User: The target is translation initiation factor IF-2 from a marine sediment metagenome, possibly a single domain of it.

Target sequence: MGIRHYNIIYNLVDDVDKALKGMLEPSYVEVIDGRAEVRAIFSAGRKEKAAGVHVTEGKATRGVSTRLRRGEQVVVESVVSSLRRFKDNVKEVSAGYECGVVIEDFNEFQVGDILEFFRREKAS

Starting nanobody, numbered sequentially like the target: QVQLQESGGGLVQAGGSLRLSCAASGSIPSEYMLTWYRQAPGKQREWVATMHNVAKKTYASSVEGRFTLSRDNAKNTVYLQMNSLKPEDTAVYYCNLFSWEAGYWGQGTQVTVSS

The two are predicted to dock like this:
């Protein structure tokens, strides 16, 4: 009698605990959307800099994560906070074209730097 | 507002040379890159070369060593010297002025390289 009720309660608690752990520990992979090379450095405000880039692979995308590489070194990982082409703020720019890129809280661009644009997605 | 006028295109035999000009007028921004693109019939527009707002210049691999950018600040003009021309260089060449706040295009100049 008591053993049977104890086992039912114990199994229910264990099932809830497993569900909570699964909800709290998702896995992610990076999906690379594109790459661009820094070719100019613009003043975008009093102390803010923007990179004039040429998109070399895939696309540049506003609001995604970006990784700036200088040779083999990763200089910064942050977010694309602004993406502009001509007069327009745009969502994306395809390979073969130029655009202006602002990276959140980063201003130390150098010509020749490589930007990788990526997203993190849940692994299935 | 900026106006760009390309000139210097024409017909040339393979191995020959042309010099393209991109003259800028109007309210020219203090910081900009000036880029040459080209477009052959039925193909997408292709980047050729960029003159940065300092004396730095970059080139597409297909033209590096053959094409050279230069600038005359008094005339607000950027030049593209094209040497050792090949039939695959045949295209309409456009200049583009791109700044943080605005971008402008010229009308284009035809370059035709015969074999």

Advisor: All structures and binding changes discussed here are computational predictions, not measurements.

User: What does T50R+F98V+A102Q do, with one swap in the binder's CDR2 and two in CDR3? The starting design has no reliable placement, so the old residues have no known contacts.

Advisor: This variant ranks lower. It also lacks a reliable placement, so no contacts explain the drop, and no single swap can be blamed. The starting sequence remains the working design.

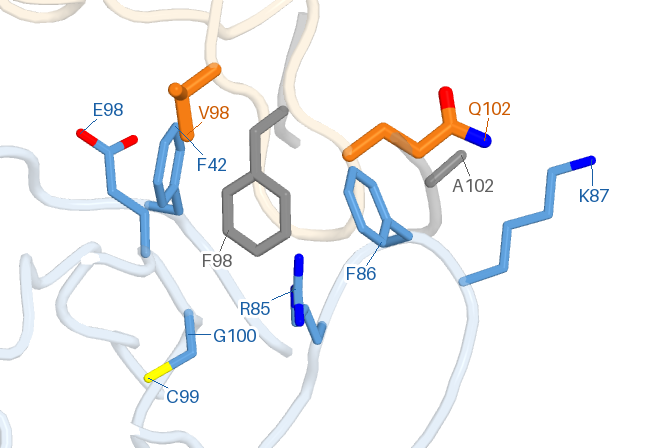
The binder's F98V and A102Q near target F42, F86 and E98, with old side chains gray, new ones orange and target residues blue. Throughout, dashed lines are the polar contacts of just the one model drawn; the discussion ignores those that don't recur across predictions.

User: How about N53D in CDR2, where the old residue's contacts are also unknown?

Advisor: It is predicted to strengthen binding and joins the working design. The binder now settles into a defined position, with D53 against target A40. A negative charge may suit the neighborhood of target R39, though no salt bridge appears.

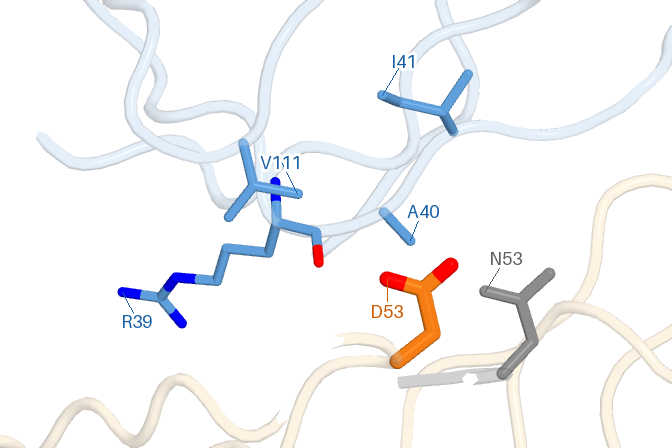
N53D with target R39, A40, I41 and V111.

User: Y32 in CDR1 only grazes target F42. What happens with Y32S?

Advisor: Predicted binding is unchanged, so Y32 stays. Serine grazes F42 too, suggesting that the aromatic ring adds little here.

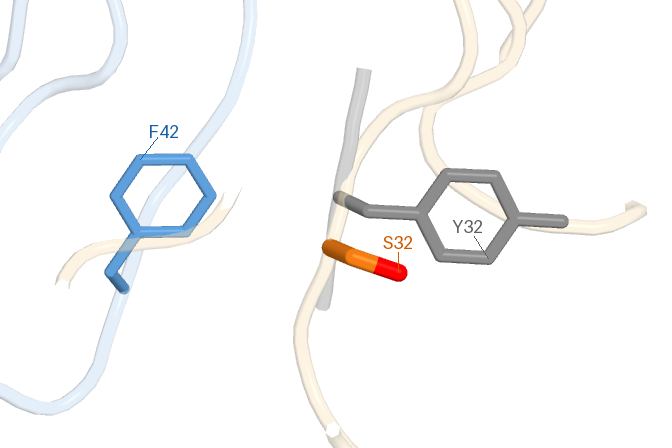
Y32S beside target F42.

User: What about H52N+E101A+G103E? In CDR2, H52 hydrogen-bonds to the backbone of target R39 and rests against R39 and V111. In CDR3, E101 brushes target R84, F86 and K87, and G103 brushes F86.

Advisor: Predicted binding is much stronger, and all three swaps enter the working design. N52 keeps the backbone bond and now leans on target A40, while A101 remains peripheral. E103 lies against target F86 and forms a salt bridge with R85, although it also nears the like-charged target E98. Binder W105 loses its contact with F86. The new E103 contacts might help, but the credit cannot be divided among the swaps.

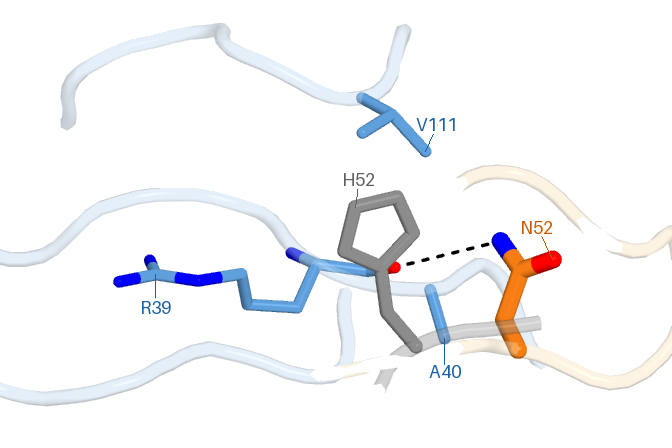
H52N with target R39, A40 and V111.

User: M33 in CDR1 nestles among target R39, A40, F42, G52 and E98. How does M33R fare?

Advisor: It is predicted to be severely damaging, so M33 stays. The binder docks differently, with R33 against target F86. Methionine's flexible, nonpolar chain probably fits the original site, where arginine would have to bury a charge close to target R39.

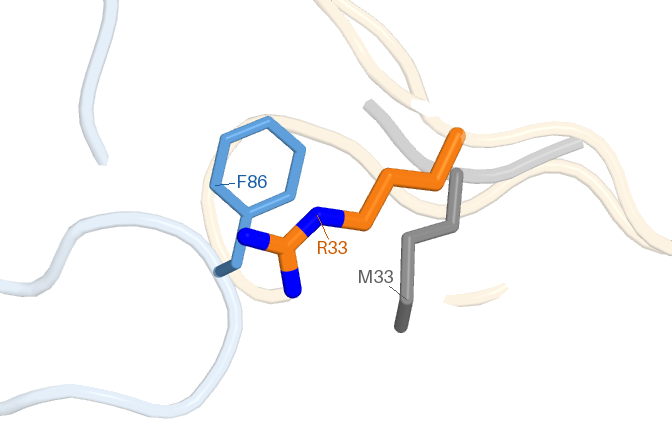
M33R with target F86, the old binder superimposed on the new pose.

User: T58 in CDR2 touches target R39 and hydrogen-bonds to it. What does T58P do?

Advisor: It ranks far lower and is dropped. The binder no longer has a dependable position on the target. Proline restricts the backbone and removes its amide hydrogen, which may distort this stretch of the nanobody.

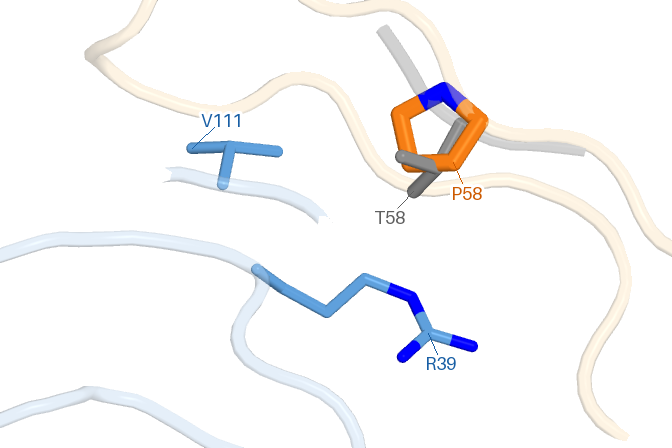
T58P with target R39 and V111, the variant superimposed on the earlier pose.

User: And T58V, at that same contact with target R39?

Advisor: This swap is predicted to be tolerated, without a gain, so T58 stays. Valine loses the R39 contact and only skims target E37, while binder Y37 gains packing and a hydrogen bond with target H54. The threonine hydroxyl seems dispensable, which points to backbone strain as proline's problem.

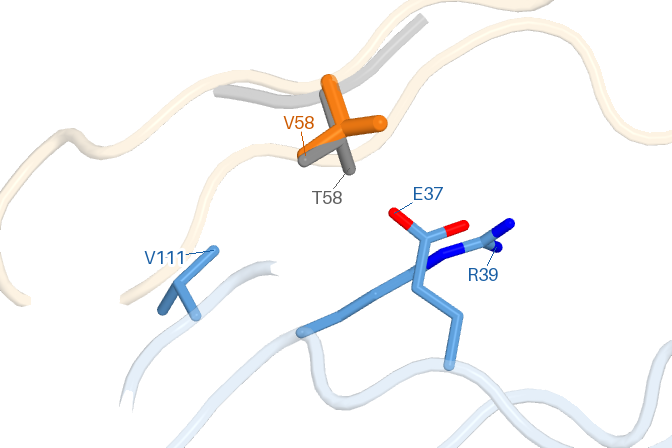
T58V with target E37, R39 and V111.

User: K56 in CDR2 rests on target V111. Does K56R change anything?

Advisor: It ranks about level, and the working design keeps K56. Arginine rests on V111 too, probably because either long side chain can offer its hydrocarbon portion to the valine.

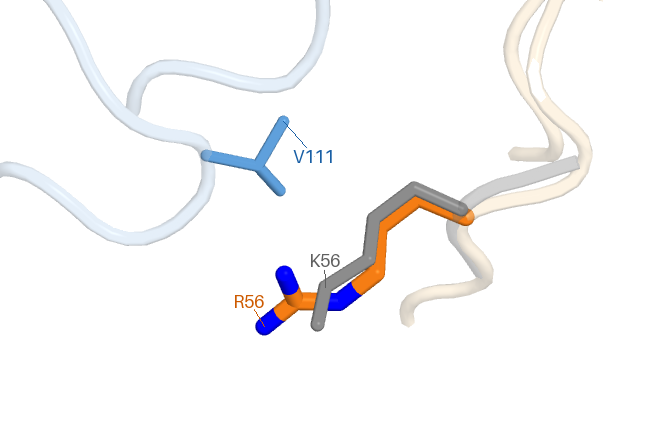
K56R beside target V111.

User: A101 makes only glancing contact with target R84, F86 and K87. What about A101I?

Advisor: There is no real change in silico, so A101 stays. I101 forms a backbone-to-backbone hydrogen bond with target K87, but the larger side chain seems to find nothing useful to cover.

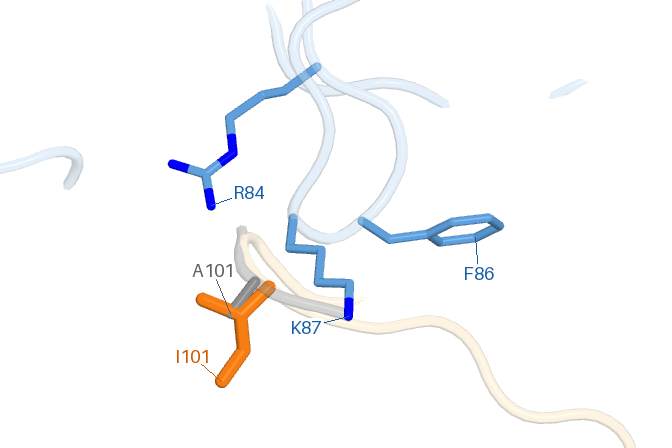
A101I with target R84, F86 and K87.

User: How does N52D+S99T+W100L compare? N52 bonds to target R39's backbone and touches A40. In CDR3, S99 grazes target F42, and W100 spreads over target F42, A44, A50, R84, G100 and V102.

Advisor: The variant underperforms in silico and is set aside. D52 still touches A40 but loses the backbone bond, T99 skims F42 and F86, and L100 packs only against F42. Binder T58 also lets go of target R39. Aspartate lacks asparagine's side-chain hydrogen-bond donor, which could matter, but this variant cannot separate the three swaps.

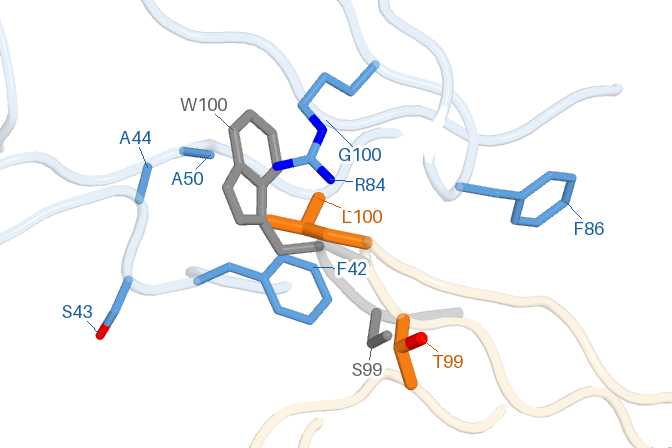
W100L and S99T with target residues including F42, A44, R84 and F86.

User: What about S99E alone, given serine's light contact with target F42?

Advisor: Predicted binding is weaker, so S99 stays. Glutamate also just grazes F42, and the contacts offer no clear explanation. An unpaired charge beside that nonpolar ring may be costly.

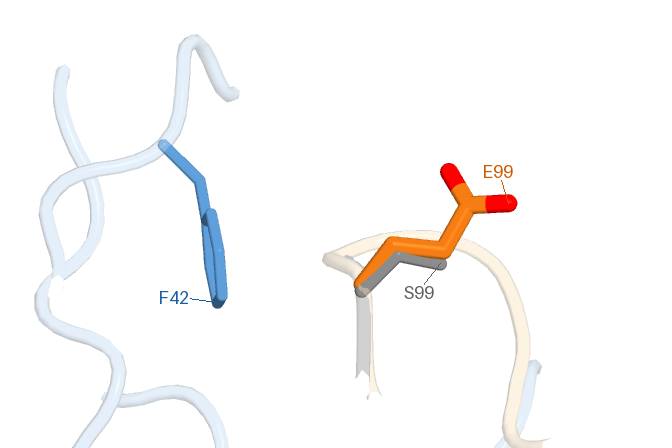
S99E beside target F42.

User: E103 pairs with target R85, lies against F86 and sits near target E98. What does E103Q do?

Advisor: It is predicted to be neutral, and E103 is retained. Glutamine keeps the F86 contact while losing both the salt bridge and the nearby like charge. Those losses may cancel, or the packing may matter more than the charge.

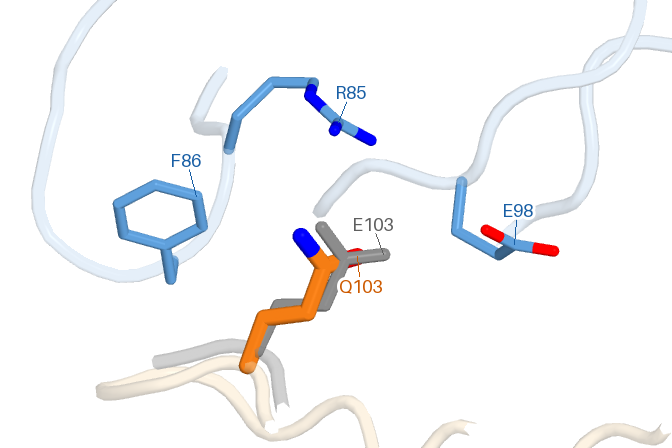
E103Q with target R85, F86 and E98.

User: And W100L by itself? The tryptophan covers that broad target patch including F42, A44, A50 and R84.

Advisor: It is predicted to be advantageous and joins the working design. L100 packs only against F42. Elsewhere, binder Y37 gains packing with target H54, and binder T58 loses its hydrogen bond to target R39. The smaller local footprint doesn't explain the gain, though leucine may let the binder seat more comfortably. The earlier triple variant's decline therefore probably involves N52D, S99T or both.

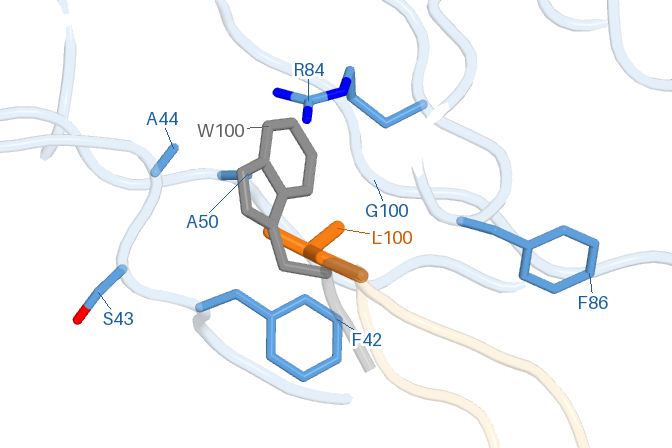
W100L with target residues including F42, A44, A50 and R84.

User: The binder's F98 in CDR3 sits against target F42, F86, E98 and C99. How does F98E do?

Advisor: It is predicted to weaken binding sharply, so F98 stays. No trustworthy binding position remains. The swap probably strips an aromatic anchor from between the target's phenylalanines while putting a negative charge beside target E98.

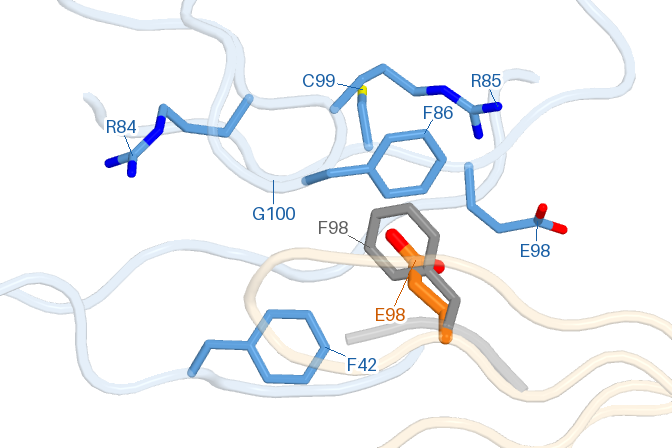
F98E with target F42, F86, E98 and C99, the variant superimposed on the earlier pose.

User: N96, at the base of CDR3, is in slight contact with target E98. What happens with N96R?

Advisor: It ranks much lower and is not kept. R96 forms a salt bridge with target E98 but also approaches the positive target R85. Binder Y37 loses its packing against target H54 and E98, and binder E103 is no longer near E98. Repulsion and disturbed neighbors probably outweigh the new ion pair.

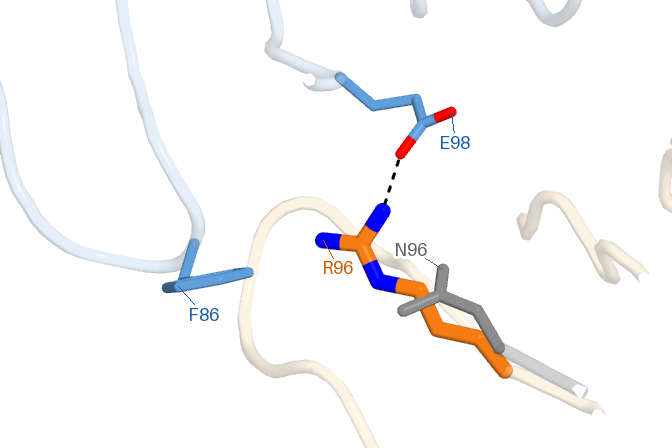
N96R with target F86 and E98.

User: What about Y32E+K56R+L100F? Y32 brushes target A40 and F42, K56 rests on target V111, and L100 touches F42.

Advisor: This combination underperforms badly in silico, leaving the working design as it is. The binder cannot be placed reliably. Since K56R alone is tolerated in an earlier design, suspicion falls on a new charge near F42, a rigid ring at position 100, or both, but neither is isolated.

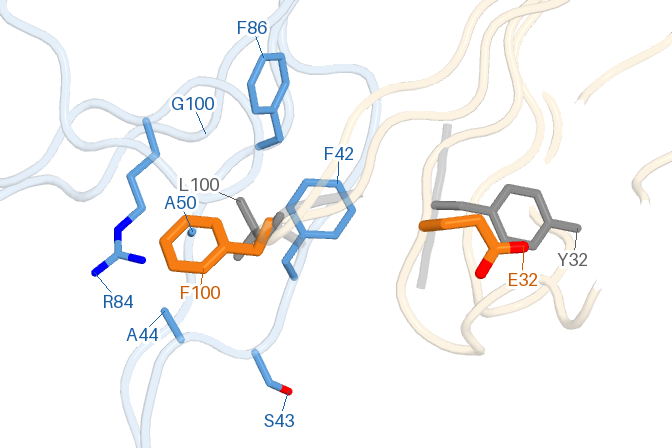
L100F and Y32E with target residues including F42, S43, A44 and F86.

User: E31 in CDR1 lies against target F42 and S43, hydrogen-bonding to both the side chain and backbone of S43. What does E31Y do?

Advisor: Predicted binding is far weaker, so E31 stays. Tyrosine keeps the packing and the side-chain bond but loses the backbone bond. A carboxylate can probably engage both parts of the serine in a way that a bulky phenol cannot.

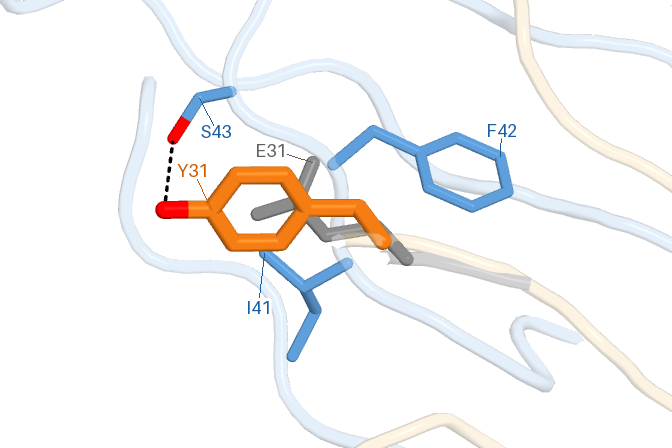
E31Y with target I41, F42 and S43.

User: In the current working design, T58 only skims target E37, R39 and V111. How does T58V fare in this setting?

Advisor: It again ranks about the same and is not adopted. V58 rests against target R39, and binder R45 gains a hydrogen bond to the backbone of target G96. Valine's similar size and branching probably make it an even trade for threonine.

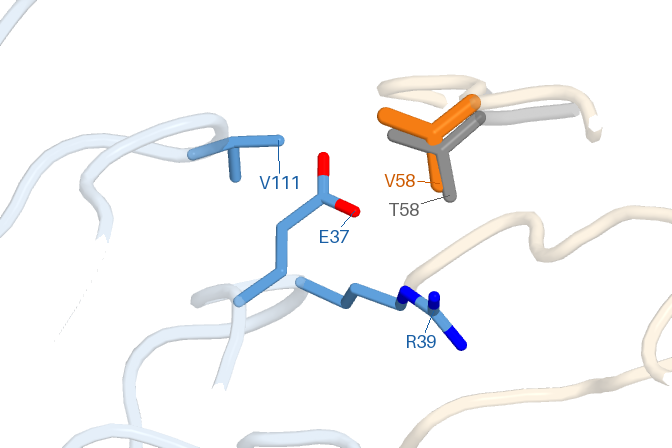
T58V with target E37, R39 and V111.

User: Which design comes out best overall?

Advisor: The working design, carrying H52N+N53D+W100L+E101A+G103E, ranks far higher than the start and has a confidently predicted interface.

Its sequence is: QVQLQESGGGLVQAGGSLRLSCAASGSIPSEYMLTWYRQAPGKQREWVATMNDVAKKTYASSVEGRFTLSRDNAKNTVYLQMNSLKPEDTAVYYCNLFSLAAEYWGQGTQVTVSS

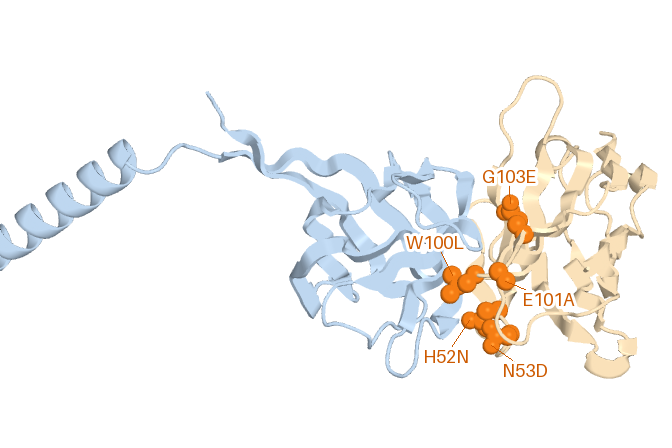
The final complex, with the target pale blue, the binder pale orange and side chains that differ from the start as orange spheres.

User: What does this target want from a binder?

Advisor: The predictions favor nonpolar cover for the patch around target F42 and F86, supplied by the binder's flexible M33, aromatic F98 and L100. At position 100, leucine is preferred to tryptophan despite touching less.

Around that core, they favor well-placed polar groups. Binder E31 grips target S43, N52 bonds to target R39's backbone, and D53 is preferred to asparagine. Binder position 103 lies against target F86 and accepts glutamate or glutamine. The framework's Y37 bonds to target H54 and E98, while binder W47 and T50 rest against target R39, though none of these three is swapped alone.

There is latitude at the binder's edges, for serine at 32, arginine at 56, valine at 58 and isoleucine at 101. The predictions argue against arginine at 33 or 96, glutamate at 98 or 99, proline at 58 and tyrosine at 31. They favor preserving the fit of the core over adding a salt bridge or a larger side chain.